Student: The target is a glycoside hydrolase family 2 domain-containing protein.

Target sequence: MVIKVLAAESDLTAASNVGNATLVRLYNGHSAVSVITRKDSGGNVIGSATVLNGAVEVFEKNATDTLTASAGGASVKVVKIAFTR

Starting antibody Fv, numbered sequentially along each chain: VH: QVQLVQSGGGVVQPRRSLRLSCAASGFTFSSSYMHWVRQAPGKGLEWVAVIYKDGNNKYYADSVKGRFTVSRDNSKNTLYLQMNSLRAEDTSVYYCARKERIGQDGDHVYYALGTWGQGTLVTVSS VL: QPVLTQPPSASGSPGQRVTISCSGSSSIIAYNEINWYQQLPGTAPKLLIYSNNKRPSGVPDRFSGSKSGTSASLAISGLQSEDEAVYYCAALENSPSNALVFGGGTKLTVL

Tutor: Every structure and binding outcome here comes from computation rather than experiment.

Student: The first step is VH Gln104Arg + Asp107Ser + Tyr110Phe + Tyr111Asn, all in CDR-H3. On the target, Gln104 grazes Asn17, while Asp107 hydrogen-bonds to the backbones of Asn17 and Gly19 and rests on Val18. Tyr110 lies against Ala14, and Tyr111 covers Gly42 and Gly43 and bonds to the Ser41 backbone. Is this likely to harm binding?

Tutor: Yes, it is predicted to be harmful, so the starting design remains our reference. No reliable pose emerges, and no single change can be blamed.

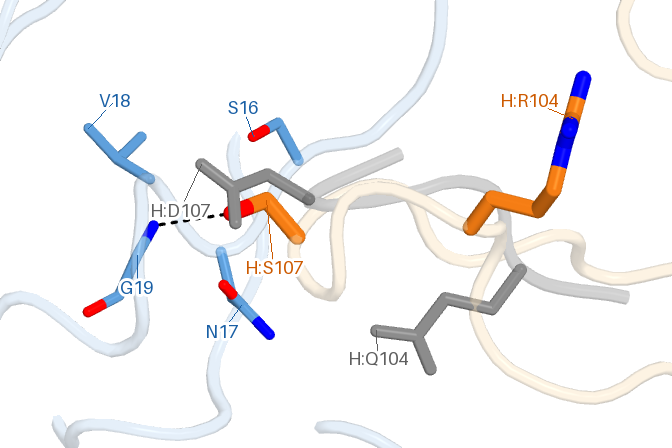
VH Asp107Ser and Gln104Arg near target Ser16 to Gly19, with old side chains gray, new ones orange and target residues blue. Here and below, any dashes link polar atoms that lie close in one sampled model; the text counts only contacts that most of the models share.

Student: Take VH Val50Thr + Asp107Pro with VL Leu92Met + Asn94Met. Asp107 has those backbone bonds, Val50 and Leu92 have no lasting target contact, and Asn94 brushes target Thr37, Lys39, Thr68 and Ala69. Where does this land?

Tutor: Far below the reference in the predictions, with no trustworthy pose. Proline lacks a backbone NH and could disrupt the pairing with target Asn17, but the other changes may also contribute.

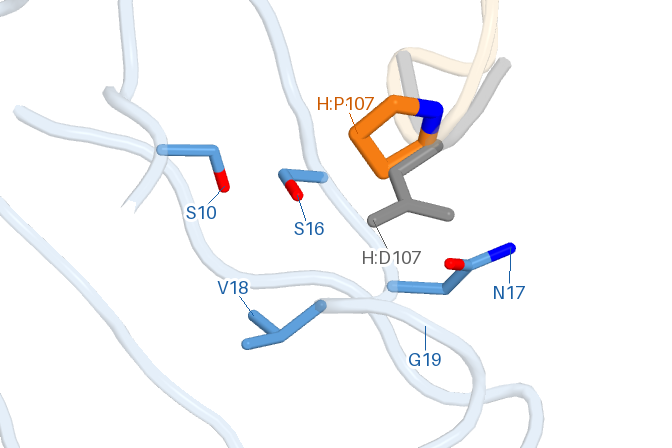
VH Asp107Pro beside target Asn17, Val18 and Gly19.

Student: Where does VH Asp107Asn alone stand, given the aspartate's hold on target Asn17 to Gly19?

Tutor: Level with the reference in predicted binding, so it is not kept. Asparagine preserves those contacts, and VH His108 gains a hydrogen bond to target Asp11. The negative charge at 107 seems dispensable.

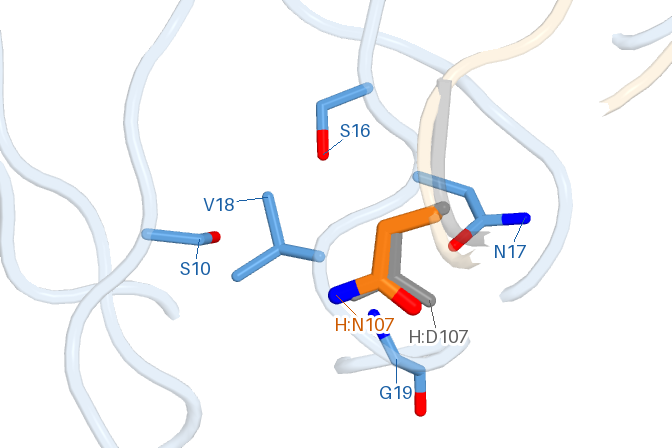
VH Asp107Asn with target Ser10 and Ser16 to Gly19.

Student: VH Tyr111Phe removes the hydroxyl from the ring that covers target Gly42 and Gly43, giving up a possible bond to Ser41. Which way does binding move?

Tutor: Upward, by prediction, and this becomes the reference. The Ser41 bond goes, but the ring stays on the glycines, whose lack of side chains exposes flat backbone. Perhaps the hydroxyl's bond did not repay the cost of shedding its water.

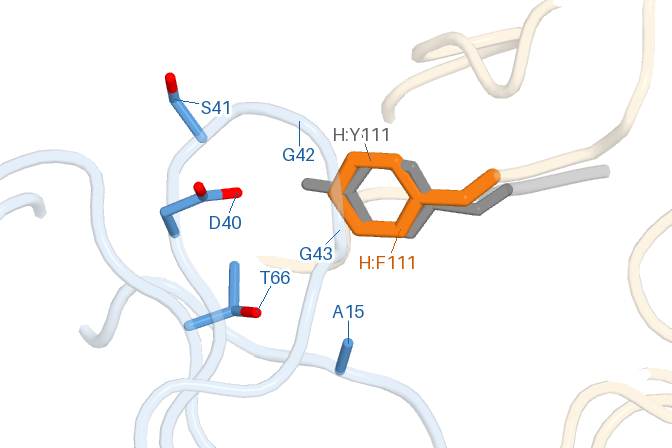
VH Tyr111Phe by target Ser41, Gly42 and Gly43.

Student: In CDR-H2, VH Tyr52 only skims target Val45. I'm curious whether Tyr52Trp holds the target more firmly.

Tutor: No, just as firmly in the model, so the reference stays. The larger ring settles against target Asn44, apparently adding too little to matter.

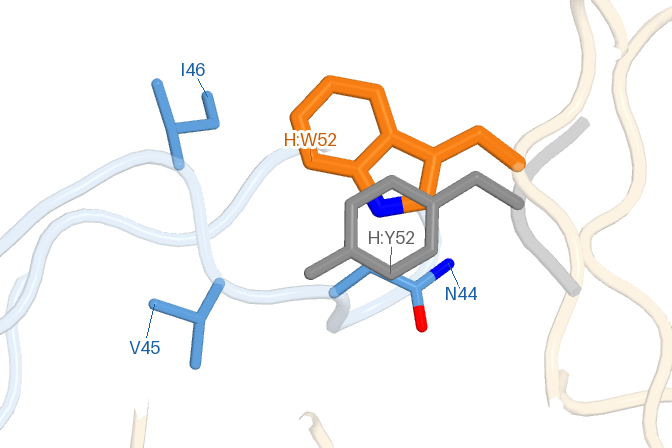
VH Tyr52Trp near target Asn44, Val45 and Ile46.

Student: VL Tyr31, in CDR-L1, leans on target Ala71. Would Tyr31Phe hurt the grip?

Tutor: No, binding is expected to hold steady, and we keep tyrosine. Phenylalanine meets target Ser70 and Ala71, suggesting that the ring is sufficient here.

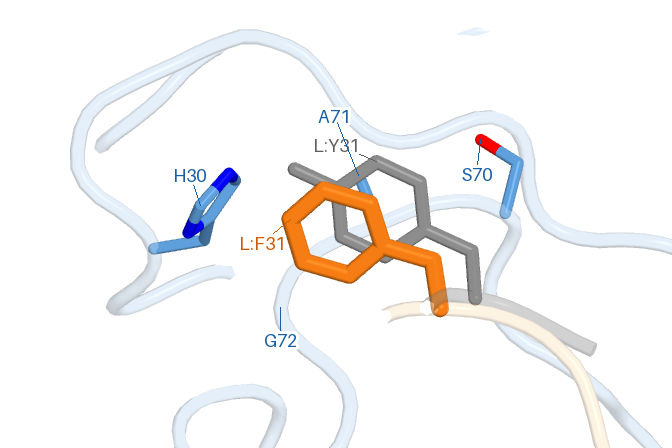
VL Tyr31Phe with target His30, Ser70, Ala71 and Gly72.

Student: VH Gln104 makes only glancing contact with target Asn17. Is Gln104Pro likely to be harmful?

Tutor: Yes, the predicted loss is large, and we discard it. No dependable pose is found. So light a contact hardly explains that; proline's restricted backbone may distort CDR-H3 and displace the residues that follow.

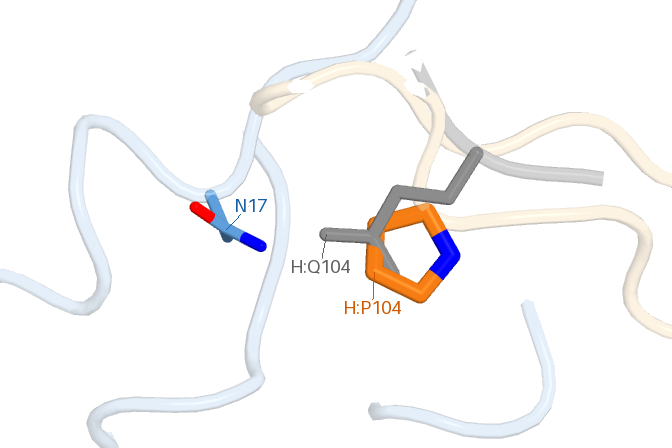
VH Gln104Pro near target Asn17.

Student: VH His108 bonds to the backbone of target Asp11 and sits against Ala14 and Ser16. Where does His108Tyr land?

Tutor: Above the reference in predicted binding, and it is carried forward. Tyrosine retains those contacts and also hydrogen-bonds to the Asp11 side chain. Its longer reach and hydroxyl probably suit this acidic spot while the ring preserves the packing.

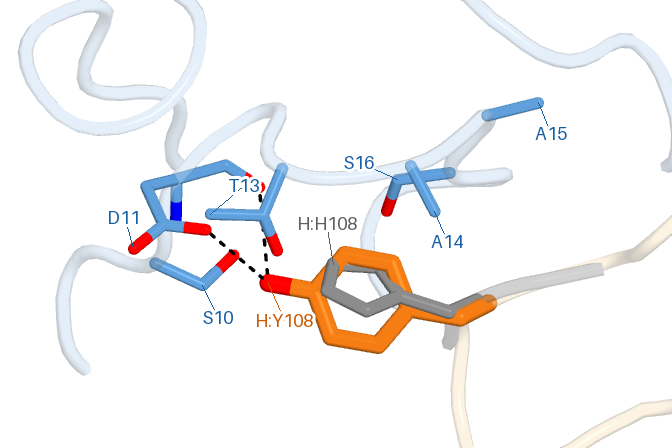
VH His108Tyr among target Asp11, Ala14 and Ser16.

Student: Next is VH Lys99Tyr + Asp107Lys + Tyr108Gln with VL Pro96Tyr. Lys99 lies near the similarly charged target Lys39, Asp107 holds Asn17 to Gly19, and Tyr108 holds Asp11, Ala14 and Ser16. Pro96 lightly touches target Val35, Thr37, Val45 and Ser48. Where does this stand?

Tutor: Far behind the reference, the prediction says, without a credible pose. Losing the ring at 108 or crowding the target's strands at 96 could outweigh any relief of charge repulsion, but this step cannot separate the causes.

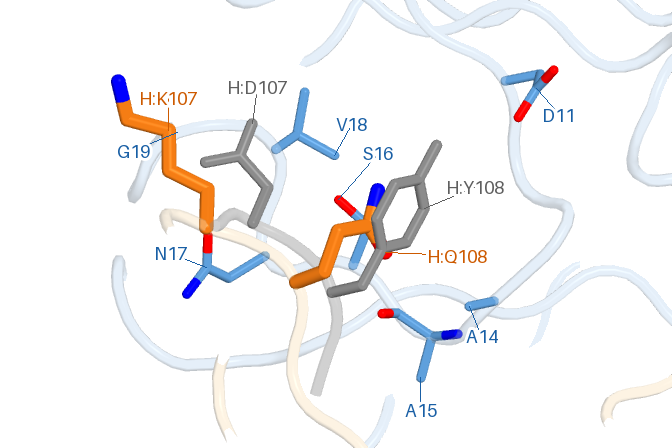
VH Asp107Lys and Tyr108Gln near target Asp11 and Ala14 to Gly19.

Student: VL Leu92, in CDR-L3, has no persistent contact with the target. In which direction does Leu92Ser shift binding?

Tutor: Neither, as computed, and leucine stays. Serine does not engage the target either, which probably explains the indifference.

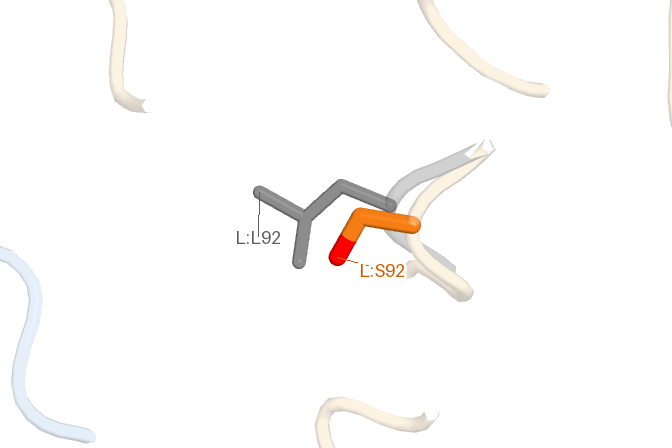
VL Leu92Ser, with no target residue close enough to be drawn.

Student: VL Asn98, in the same loop, brushes target Lys39, Gly43 and Val45. Does Asn98Asp bind more firmly?

Tutor: No, about as firmly by prediction, so the reference is unchanged. Aspartate does form a salt bridge with target Lys39. The cost of stripping water from the charges may offset their attraction.

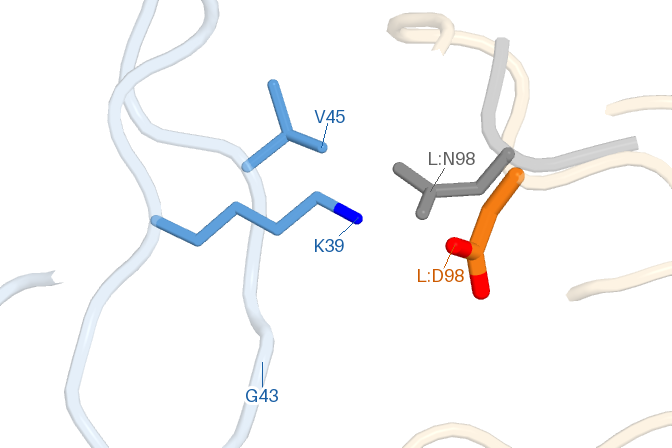
VL Asn98Asp beside target Lys39, Gly43 and Val45.

Student: Would VH Tyr108Trp hurt the grip? The tyrosine bonds to both the backbone and side chain of target Asp11 and rests on Ala14 and Ser16.

Tutor: Yes, it is predicted to weaken binding, so tyrosine stays. Tryptophan keeps the packing and backbone bond but loses the bond to the Asp11 side chain. A bigger ring seems a poor substitute for a well-placed hydroxyl.

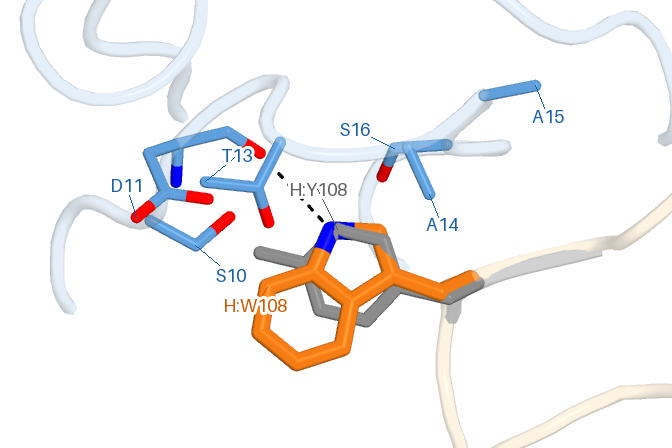
VH Tyr108Trp with target Asp11, Ala14 and Ser16.

Student: VH Tyr108Lys puts a positive charge in place of that same tyrosine, facing target Asp11. Is it likely to be harmful?

Tutor: Yes, harmful in the model, and it is dropped. Lysine forms a salt bridge with Asp11 and still meets Ala14 and Ser16, while VL Glu33 comes against target Ala14. But the bond to the Asp11 backbone is gone. Tyrosine's advantage may lie in joining a rigid ring to bonds with both parts of Asp11.

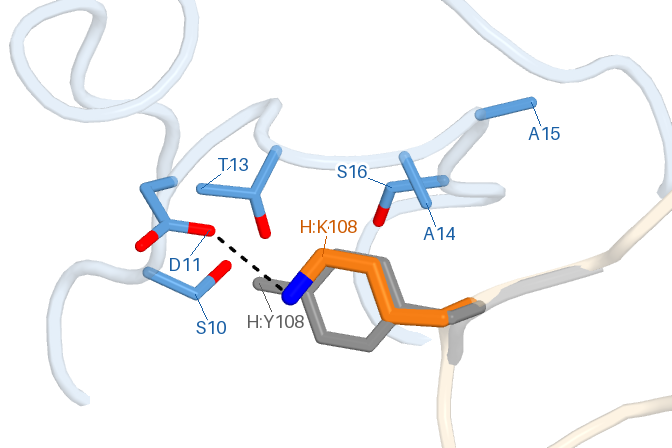
VH Tyr108Lys with target Asp11, Ala14 and Ser16.

Student: VH Asp107 still lies along target Asn17, Val18 and Gly19. Where does Asp107Ser land on its own?

Tutor: On par in predicted binding, so aspartate stays. Serine keeps the contacts and adds a hydrogen bond to Asn17. Since aspartate, asparagine and serine fare alike, the backbone probably does most of the work. This also suggests serine alone does not account for the first step's loss.

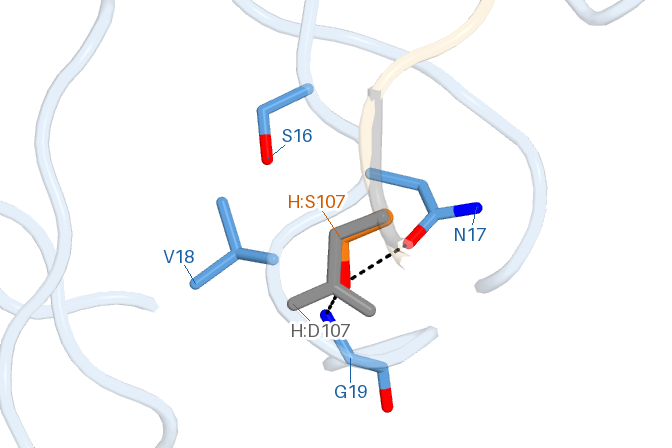
VH Asp107Ser along target Ser16 to Gly19.

Student: VH Val109 pairs its backbone with that of target Ala15 and touches Thr66. Where does Val109Ile stand?

Tutor: Level with the reference, as modelled, and it is not adopted. Isoleucine makes the same contacts, so its extra carbon seems to find nothing new.

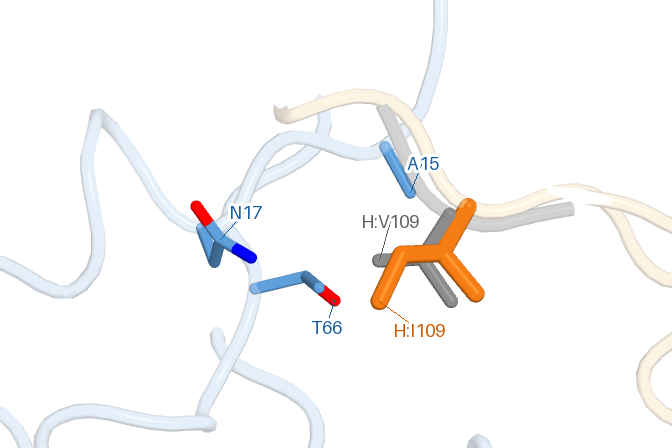
VH Val109Ile near target Ala15, Asn17 and Thr66.

Student: Consider VH Tyr52Trp + Glu100Gln + Val109Leu with VL Asn98Asp. Tyr52 now rests on target Val45, Glu100 has no stable target contact, Val109 meets Ala15 and Thr66, and Asn98 skims Lys39, Gly43 and Val45. Which way does binding go?

Tutor: Upward in the prediction, and all these changes enter the reference. Trp52 stays on Val45, and Gln100 makes no lasting target contact. Leu109 keeps valine's contacts and also reaches target Ser41, Asp98 forms the salt bridge with Lys39, and VL Glu33 settles on target Ala14. Tyr52Trp and Asn98Asp were each neutral earlier, so the gain could come from the other changes or from the combination.

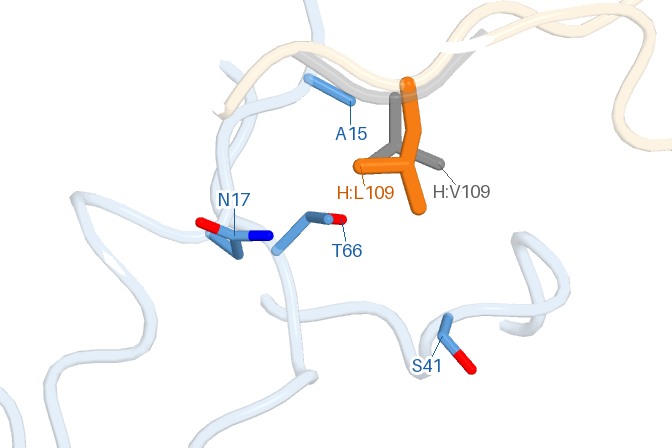
VH Val109Leu with target Ala15, Asn17, Ser41 and Thr66.

Student: VL Asp98Asn undoes one of those, replacing the salt-bridge partner of target Lys39. Is the target held more firmly?

Tutor: No, less firmly by prediction, so aspartate stays. Asparagine only grazes Lys39 and Val45, and VL Pro96 loses its packing against target Val35. The charge therefore seems to help in this setting, perhaps by steadying CDR-L3. The contacts do not show why it made no difference earlier.

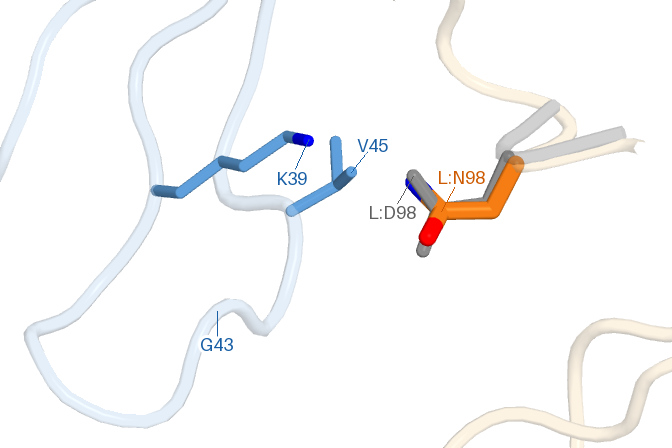
VL Asp98Asn beside target Lys39, Gly43 and Val45.

Student: Which design comes out best overall?

Tutor: The one carrying VH Tyr52Trp + Glu100Gln + His108Tyr + Val109Leu + Tyr111Phe and VL Asn98Asp. It is predicted to bind far better than the start, with a confidently modelled interface.

Its sequences: VH: QVQLVQSGGGVVQPRRSLRLSCAASGFTFSSSYMHWVRQAPGKGLEWVAVIWKDGNNKYYADSVKGRFTVSRDNSKNTLYLQMNSLRAEDTSVYYCARKQRIGQDGDYLYFALGTWGQGTLVTVSS VL: QPVLTQPPSASGSPGQRVTISCSGSSSIIAYNEINWYQQLPGTAPKLLIYSNNKRPSGVPDRFSGSKSGTSASLAISGLQSEDEAVYYCAALENSPSDALVFGGGTKLTVL

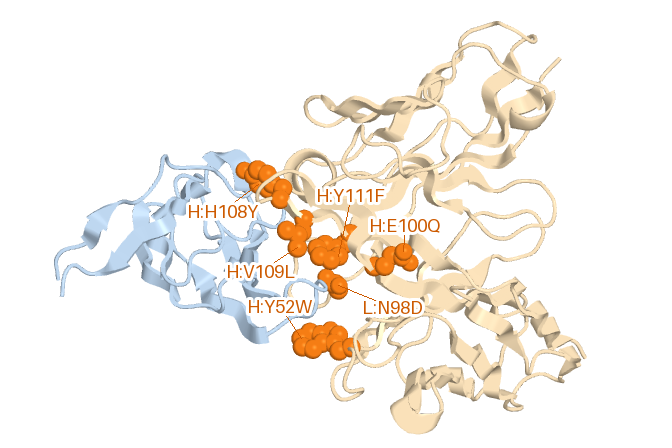
The whole final complex, with the target pale blue, the binder pale orange and side chains that differ from the start as orange spheres.

Student: So what does this target want from a binder?

Tutor: The predictions favor a CDR-H3 that lays its backbone along the target's Ala15 to Gly19 loop, through VH 107 and 109. Position 107 accepts aspartate, asparagine or serine. Position 109 takes an aliphatic side chain against target Thr66, with leucine in the best design. They favor tyrosine at VH 108 for target Asp11, and phenylalanine at VH 111 over target Gly42 and Gly43.

Around that core, they favor aspartate at VL 98 opposite target Lys39, at least alongside the other final changes. Either ring tried serves at VH 52, by target Asn44 and Val45, and at VL 31, by target Ala71. In the final model, VH Tyr33 also lies on target Asn44 and Val45, and VH Lys53 forms a salt bridge with target Asp40, though neither was varied.

The predictions argue against proline at VH 104, tryptophan or lysine at VH 108, and the sets of changes that replaced VH 107 along with several other residues. They also caution against judging by contacts alone: a new salt bridge can accompany weaker predicted binding, and a lost hydrogen bond can accompany a gain.